# Fitting a minibinder to an archaeal strand surface

The target is the major tropism determinant N-terminal domain-containing protein of an ANME-2 cluster archaeon, possibly a single domain of it. The site is built mostly from strands and mixes aliphatic side chains with polar and charged ones. The chemical problem is to cover such a surface without stripping water from charges that then find no partner.

Target sequence: MSRLKEYKHTVPMTNDTTWTSAIPAGYELEKIIFVNSTANAATLDLGTSSGAEDVFEQQVIAASGITTVVINKTFSMLTRQSLYLNDDGAGTWNSTSLTAILLMRRVMI

Starting 93-residue minibinder: DEEDEDEEGEFKFEIEIEVEDKNGSDSYEIEMAIFIKNEDEAEEKFDAAIDAVIAFYKENKNAELAIKALEKLMEIFDEIQDEIDEREKEEED

The two are predicted to dock like this:
Amino acid sequence: MSRLKEYKHTVPMTNDTTWTSAIPAGYELEKIIFVNSTANAATLDLGTSSGAEDVFEQQVIAASGITTVVINKTFSMLTRQSLYLNDDGAGTWNSTSLTAILLMRRVMI
Amino acid sequence: DEEDEDEEGEFKFEIEIEVEDKNGSDSYEIEMAIFIKNEDEAEEKFDAAIDAVIAFYKENKNAELAIKALEKLMEIFDEIQDEIDEREKEEED
Repeated sequence: MSRLKEYKHTVPMTNDTTWTSAIPAGYELEKIIFVNSTANAATLDLGTSSGAEDVFEQQVIAASGITTVVINKTFSMLTRQSLYLNDDGAGTWNSTSLTAILLMRRVMI
Repeated sequence: DEEDEDEEGEFKFEIEIEVEDKNGSDSYEIEMAIFIKNEDEAEEKFDAAIDAVIAFYKENKNAELAIKALEKLMEIFDEIQDEIDEREKEEED
């Protein structure tokens, strides 16, 4: 067994973003750490397809702070999974600039 | 009783994380000492270290420092996992 955890960090994001193949096969997304250096809060949805909110919905990312989001969604173990991050309908992410670190855990059977 | 499963010694990691802000005029150092006995403890200690960086950073409010510190912790975690994996290979026959 070579690795129990993996991670991905992003460049700063200011609008709807697709994390292509972010979750390797055999891994689950454990949590996401959002870093918001702006004075504005954003409200985001995360889904397994464009426009979906099946991972989380209406998550507030606080201004000038770090927000940790614990993920309870179970993903397929057979293929890599892309994730789709969208604002909660505002379309501008309330002029925020966010960086995310995705922490993943290997599924132990 | 046997000793703590670790008669061969503990994994000891003393970690210093140095980060400059993007202007290069200030530098911040985060120093940690992490002692790890086994793989289960490694996972727990890294979760705790991540939480500690986040808590420390909330008072500093420097986003660039927080990102760099977390990235360094992930790199260190990878190195420790590799060392644990090497030890497991040596124990298999």

All structures and binding effects here come from computation, and none from measurement. Each variant is made from the template, the best design so far, and compared with it. Mutations are always in the binder, and target residues are marked as such.

## 1. Gln81Tyr + Asp85Leu

The variant is Gln81Tyr + Asp85Leu. Predicted verdict: gain. Both original helix 3 residues only graze the target's N-terminal segment, and neither replacement holds a steady contact. Elsewhere, binder Tyr57 and Lys61 gain hydrogen bonds to the backbone of target Asn36 and Ser64, and binder Asp47 no longer crowds target Glu30, though some packing is lost. The benefit may be indirect. Both mutations carry forward.

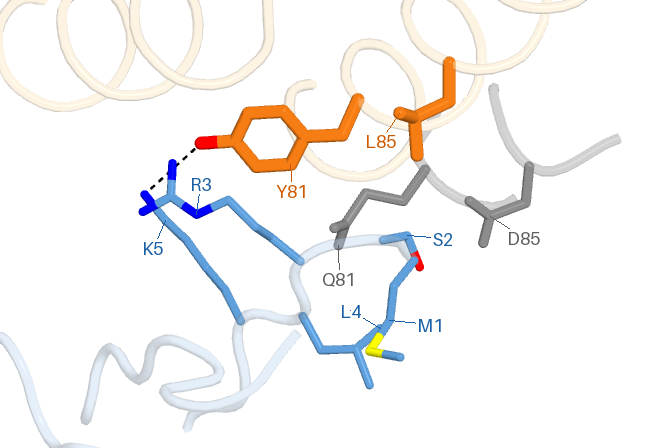
Gln81Tyr + Asp85Leu, with old side chains gray, new ones orange and target Met1 through Lys5 blue. Only one of the repeated predictions is pictured each time, with dashes for its possible hydrogen bonds; the text follows the consensus of the predictions, so the two can differ.

## 2. Ile54Lys

As a variant of the template, Ile54Lys is a stronger predicted binder. On helix 2, lysine keeps isoleucine's packing against target Ile66 and adds a hydrogen bond to target Thr68, while binder Glu43 loses its salt bridge to target Arg105. A hydrocarbon stem with a polar tip plausibly suits this mixed spot. This becomes the template.

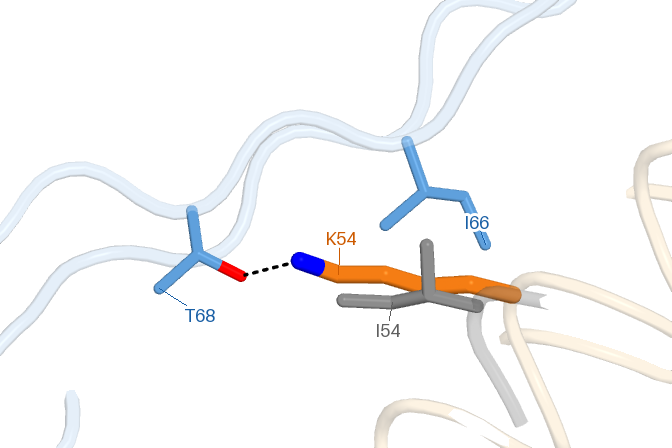
Ile54Lys beside target Ile66 and Thr68.

## 3. Tyr57His + Ala63Val + Glu71Asp

Tyr57His + Ala63Val + Glu71Asp, when placed in the template, shifts predicted binding very unfavorably. On helix 2, histidine still meets target Gly65 and Ile66 but loses tyrosine's contact with target Ser64 and its hydrogen bond to the target Asn36 backbone. On helix 3, Val63 reaches target Val35, and Asp71 pairs with target Lys8 while lying near the target's like-charged Glu6. The smaller ring may be responsible, but its effect is not isolated. The template stays.

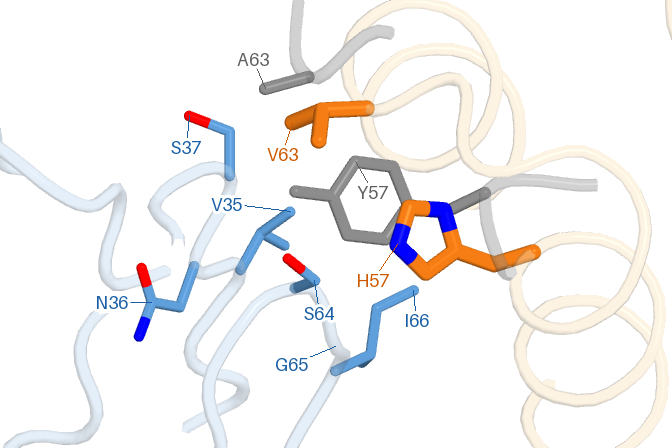
Tyr57His + Ala63Val with target Val35 to Ser37 and Ser64 to Ile66.

## 4. Tyr57Phe + Met74Ile + Asp78Ser

Think of Tyr57Phe + Met74Ile + Asp78Ser as an upgrade to modelled binding. Phe57 gives up the backbone hydrogen bond but spreads over target Val35 to Ser37 as well as Ser64 to Ile66. On helix 3, Ile74 keeps target Leu103 and trades target Ile101 for Tyr7. Ser78 only brushes target Leu4 and Lys5, where aspartate packs and hydrogen-bonds. Broader ring packing may outweigh the lost polar contacts. All three mutations carry forward.

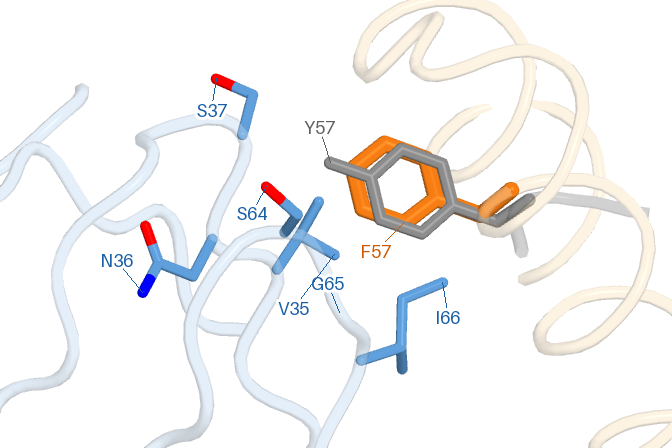
Tyr57Phe with target Val35 to Ser37 and Ser64 to Ile66.

## 5. Lys54Ala

Seemingly, the Lys54Ala variant's predicted affinity is about the same as the template's. Alanine still touches target Ile66 but cannot hydrogen-bond to target Thr68. That bond appears dispensable, although a new salt bridge from binder Glu71 to target Lys8 could mask its loss. The template keeps Lys54.

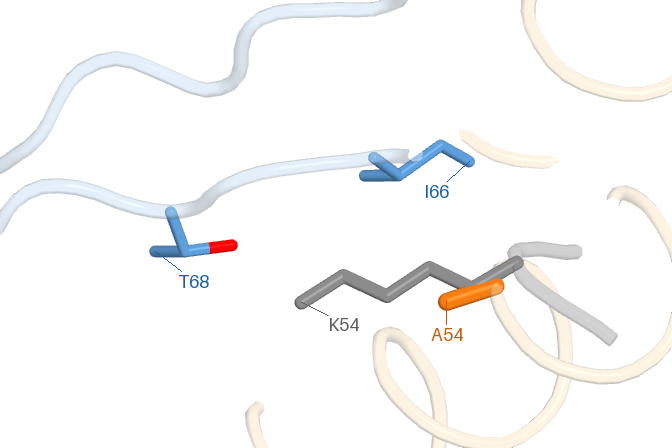
Lys54Ala beside target Ile66 and Thr68.

## 6. Glu3Lys + Glu43Asp + Leu85Glu

Should the binder carry Glu3Lys + Glu43Asp + Leu85Glu, its affinity is expected to rise. On helix 2, the shorter Asp43 switches its salt bridge from target Lys5 to Arg105 and escapes target Glu30. Glu85 pairs with target Arg106, where leucine has no partner, and binder Glu39 also picks up target Arg105. Position 3, on helix 1, makes no lasting contact either way. Better charge matching is the likely reason, and all three mutations enter the template.

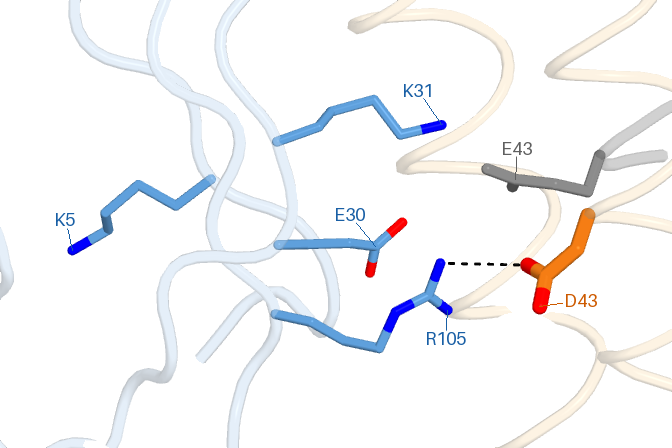
Glu43Asp among target Lys5, Glu30, Lys31 and Arg105.

## 7. Asp43Met + Phe57Asn + Asp82Phe

The variant is Asp43Met + Phe57Asn + Asp82Phe. Predicted verdict: large loss. Met43 cannot keep the salt bridge to target Arg105, and Asn57 retains only target Ile66 from the ring's broad footprint. On helix 3, Phe82 drops a hydrogen bond to the target Arg3 backbone. Each mutation removes something, so none can be singled out. The template stays.

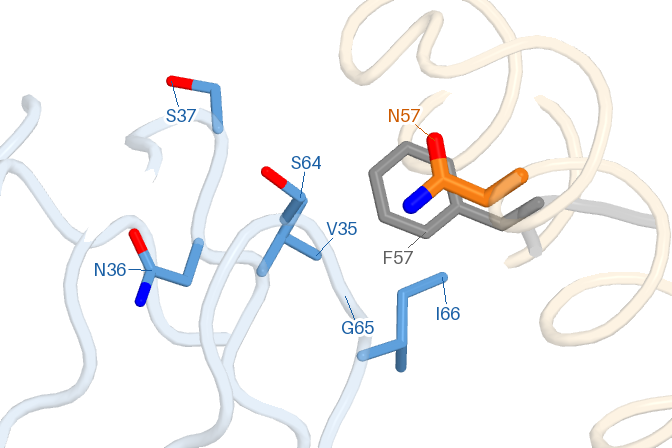
Phe57Asn with target Val35 to Ser37 and Ser64 to Ile66.

## 8. Ala33Thr + Leu73Ile + Glu83Met

As a variant of the template, Ala33Thr + Leu73Ile + Glu83Met is predicted to bind about equally well. Position 33 lies on strand 2 and the others on helix 3. None engages the target steadily before or after, which fits the outcome. None is kept.

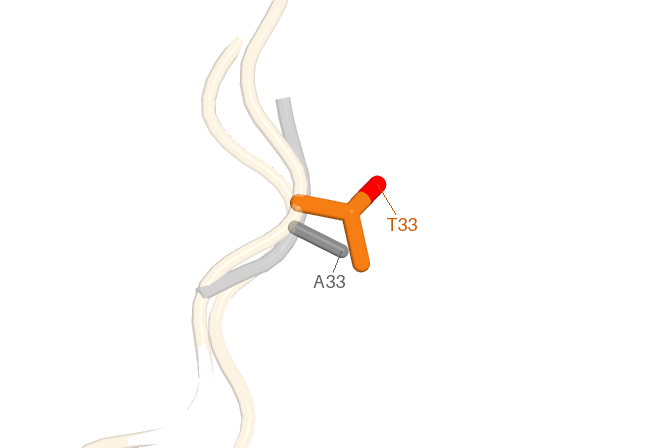
Ala33Thr, with no target residue near enough to draw.

## 9. Glu39Asp + Lys45Tyr

Glu39Asp + Lys45Tyr, when placed in the template, leaves computed binding about where it is. On helix 2, Asp39 keeps the salt bridge to target Arg3 but loses target Arg105, perhaps cheaply because binder Asp43 already pairs with it. Position 45 stays off the interface. The template is unchanged.

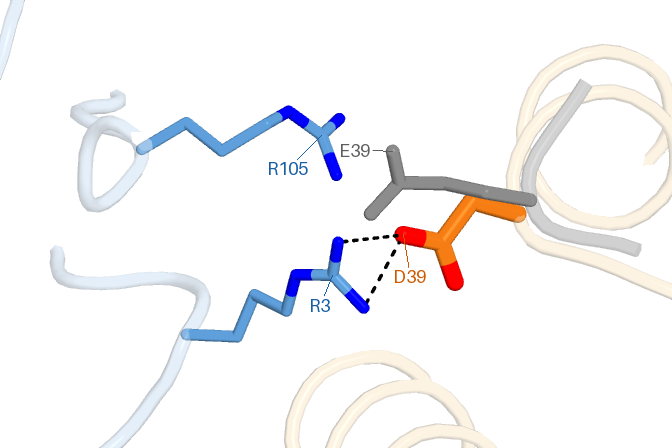
Glu39Asp beside target Arg3 and Arg105.

## 10. Phe46Val + Asp47Gln + Asp82Gln

Think of Phe46Val + Asp47Gln + Asp82Gln as a downgrade to predicted binding. On helix 2, Val46 falls short of target Leu4 and Leu103, which phenylalanine covers, and Gln47 turns a salt bridge with target Lys31 into a hydrogen bond. Gln82 lets go of the target Arg3 backbone. Lost packing and lost charge may both contribute. The variant is set aside.

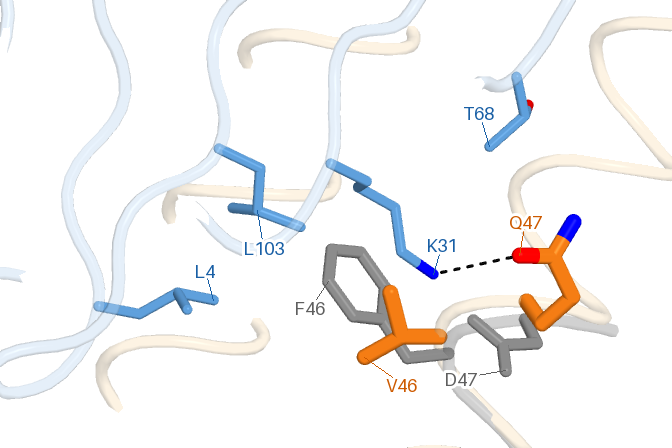
Phe46Val + Asp47Gln with target Leu4, Lys31, Thr68 and Leu103.

## 11. Glu39Asp + Phe46Met + Ala55Asn

Seemingly, Glu39Asp + Phe46Met + Ala55Asn has much the same modelled affinity as the template. Asp39 again keeps only target Arg3, and Met46 holds target Leu103 while releasing target Leu4, which binder Ser78 now touches. Position 55, also on helix 2, has no steady partner either way. A long nonpolar chain may be an adequate substitute for the ring at 46. The template stays.

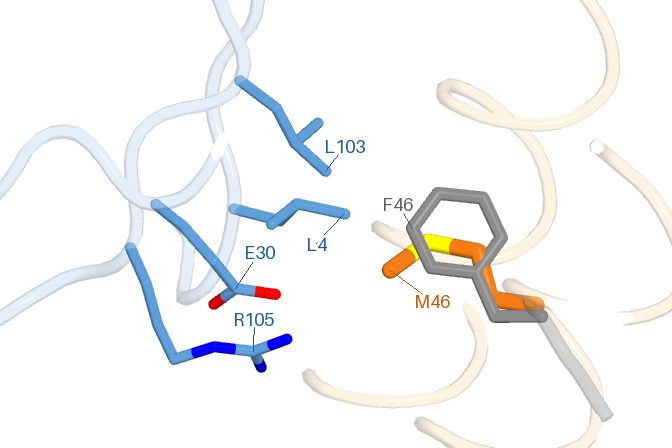
Phe46Met with target Leu4, Glu30, Leu103 and Arg105.

## 12. Asp47Glu + Phe57Val

Should the binder carry Asp47Glu + Phe57Val, its affinity is expected to fall. Glu47 preserves the salt bridge to target Lys31 but brings its charge near target Glu30. Val57 touches only target Ile66, uncovering target Asn36, Ser37, Ser64 and Gly65. Repulsion, reduced coverage or both could explain the drop. Neither mutation is kept.

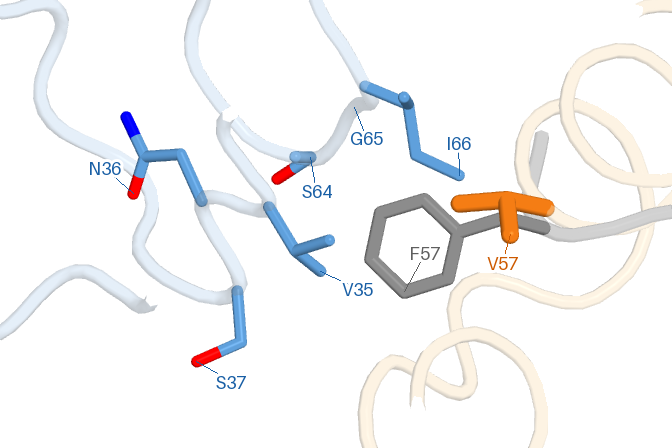
Phe57Val with target Val35 to Ser37 and Ser64 to Ile66.

## 13. Leu70Pro

The variant is Leu70Pro. Predicted verdict: large loss. Leu70, on helix 3, rests against target Ile33 and Ile101, whereas the proline variant cannot be placed reliably on the target. Proline lacks both leucine's reach and a backbone amide hydrogen, so it probably disturbs the helix as well as the packing. Leu70 stays.

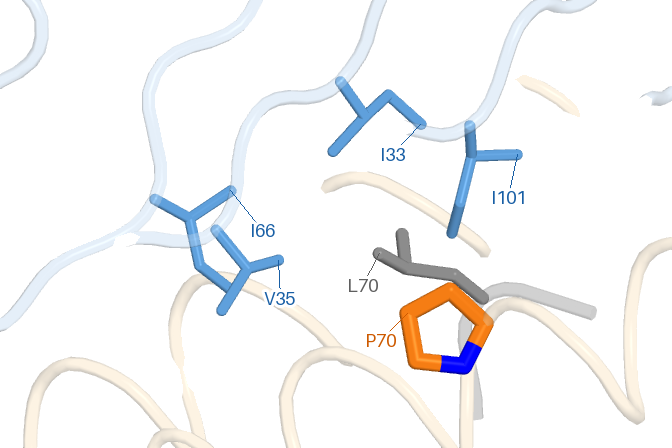
Leu70Pro with target Ile33, Val35, Ile66 and Ile101.

## 14. Asp4Ala

As a variant of the template, Asp4Ala is computed to be about as effective a binder. Neither side chain at this helix 1 position holds a target contact, so its charge appears unimportant to the interface. The template keeps Asp4.

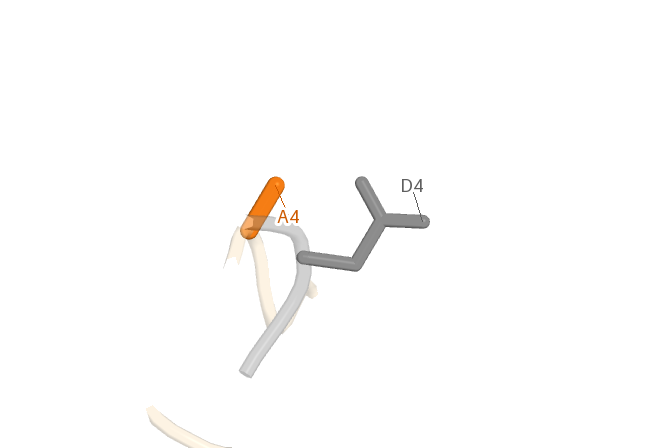
Asp4Ala, with no target residue near enough to draw.

## 15. Ile67Tyr + Glu71Leu + Asp82Arg

Ile67Tyr + Glu71Leu + Asp82Arg, when placed in the template, shifts modelled binding sharply downward. On helix 3, Tyr67 keeps target Thr99, trades target Val35 for Ile101 and hydrogen-bonds to target His9. Leu71 exchanges a salt bridge with target Lys8 for packing against target His9 and Ile101. Arg82 loses the bond to the target Arg3 backbone. The new contacts apparently do not compensate, perhaps because the bulky tyrosine displaces the helix. The template stays.

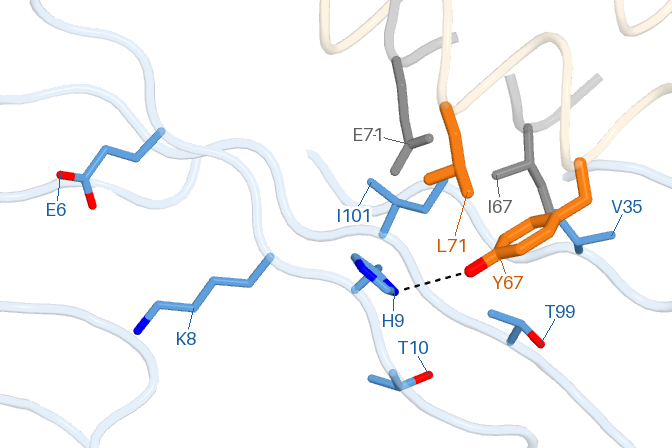
Ile67Tyr + Glu71Leu with target residues including Lys8, His9, Val35, Thr99 and Ile101.

## 16. Val53Leu + Leu70Lys + Glu85Met

Think of Val53Leu + Leu70Lys + Glu85Met as a severe downgrade to predicted binding. In the template, Val53 on helix 2 skims target Ile66, Leu70 covers target Ile33 and Ile101, and Glu85 pairs with target Arg106. The variant gives no trustworthy bound arrangement, so its contacts cannot be read. Placing lysine's charge against two isoleucines is a plausible cause. Nothing carries forward.

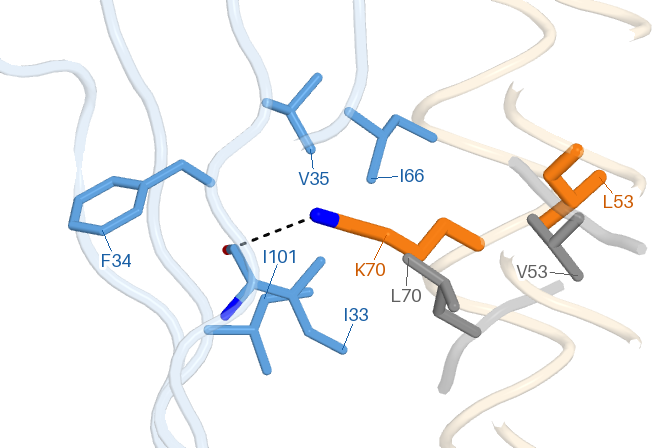
Val53Leu + Leu70Lys with target Ile33 to Val35, Ile66 and Ile101.

## 17. Glu39Gly + Leu70Ala + Tyr81Trp

Seemingly, Glu39Gly + Leu70Ala + Tyr81Trp has lower computed affinity than the template. Gly39 forfeits the salt bridges to target Arg3 and Arg105, and Ala70 leaves target Ile33 and scarcely reaches target Ile101. Tyr81 lies against target Arg3, Leu4 and Arg105 in this template, but tryptophan meets target Lys5 instead. Any of these changes could contribute. The variant is set aside.

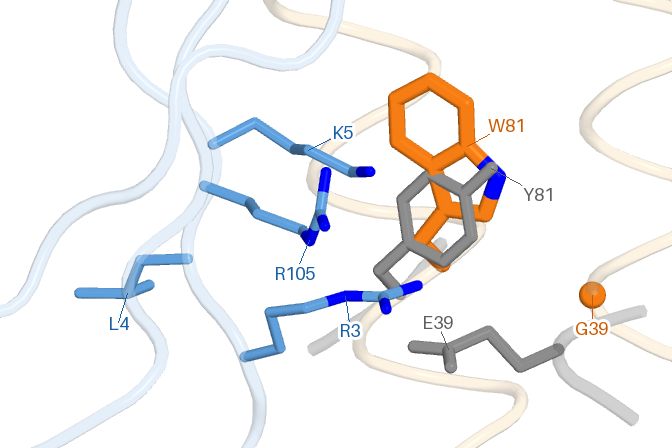
Glu39Gly + Tyr81Trp with target Arg3, Leu4, Lys5 and Arg105.

## 18. Ile67Tyr + Leu70Met + Tyr81Ile

Should the binder carry Ile67Tyr + Leu70Met + Tyr81Ile, its affinity is expected to fall steeply. These mutations replace the helix 3 side chains covering target Val35 and Thr99, target Ile33 and Ile101, and the patch around target Leu4. No dependable complex emerges to show new contacts. All the replacements are largely nonpolar, which suggests that shape matters as well as hydrophobicity. The template stays.

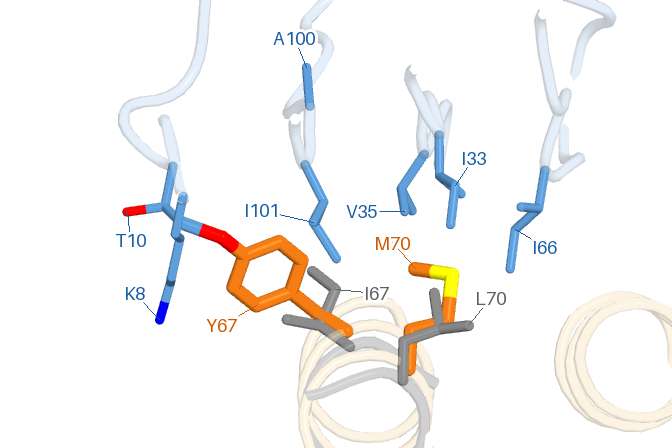
Ile67Tyr + Leu70Met with target residues including Ile33, Val35, Ile66 and Ile101.

## The resulting design

The best design is variant 6, predicted to bind far better than the start. It carries Glu3Lys + Glu43Asp + Ile54Lys + Tyr57Phe + Met74Ile + Asp78Ser + Gln81Tyr + Asp85Glu, and its confidently modelled interface runs along helices 2 and 3.

Final sequence: DEKDEDEEGEFKFEIEIEVEDKNGSDSYEIEMAIFIKNEDEADEKFDAAIDAVKAFFKENKNAELAIKALEKLIEIFSEIYDEIEEREKEEED

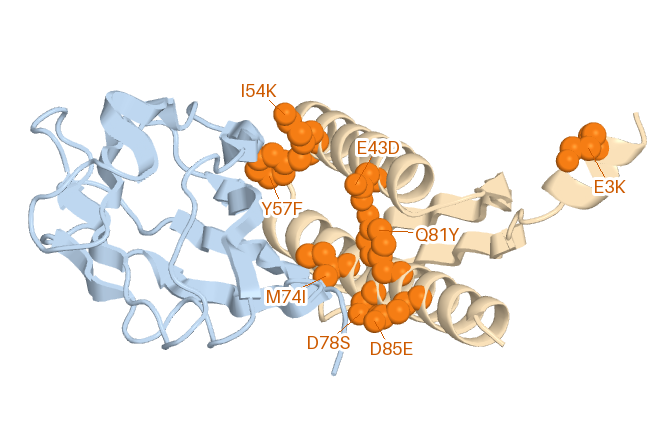
The final complex, with the target pale blue, the binder pale orange and side chains that differ from the start as orange spheres.

## What the target wants

The predictions favor a closely fitted nonpolar centre: binder Leu70 on target Ile33 and Ile101, and binder Ile67 on target Val35 and Thr99, supported by binder Ile50 and Ile74. They favor a broad aromatic ring at binder position 57, a sizeable nonpolar residue such as phenylalanine or methionine at 46, and tyrosine at 81.

Around that centre they favor acids facing the target's bases. Binder Glu39, Asp43, Asp47 and Glu85 meet target Arg3, Arg105, Lys31 and Arg106 respectively, while binder Asp82 holds the target Arg3 backbone. Binder position 54 accepts lysine or alanine, and variants confined to noncontacting positions change little.

The predictions argue against proline at binder position 70. Less certainly, because these mutations come in groups, they also disfavor a charged or tiny residue there, tyrosine at 67, smaller side chains at 57, removal of the interface acids, and a longer acid reaching toward target Glu30.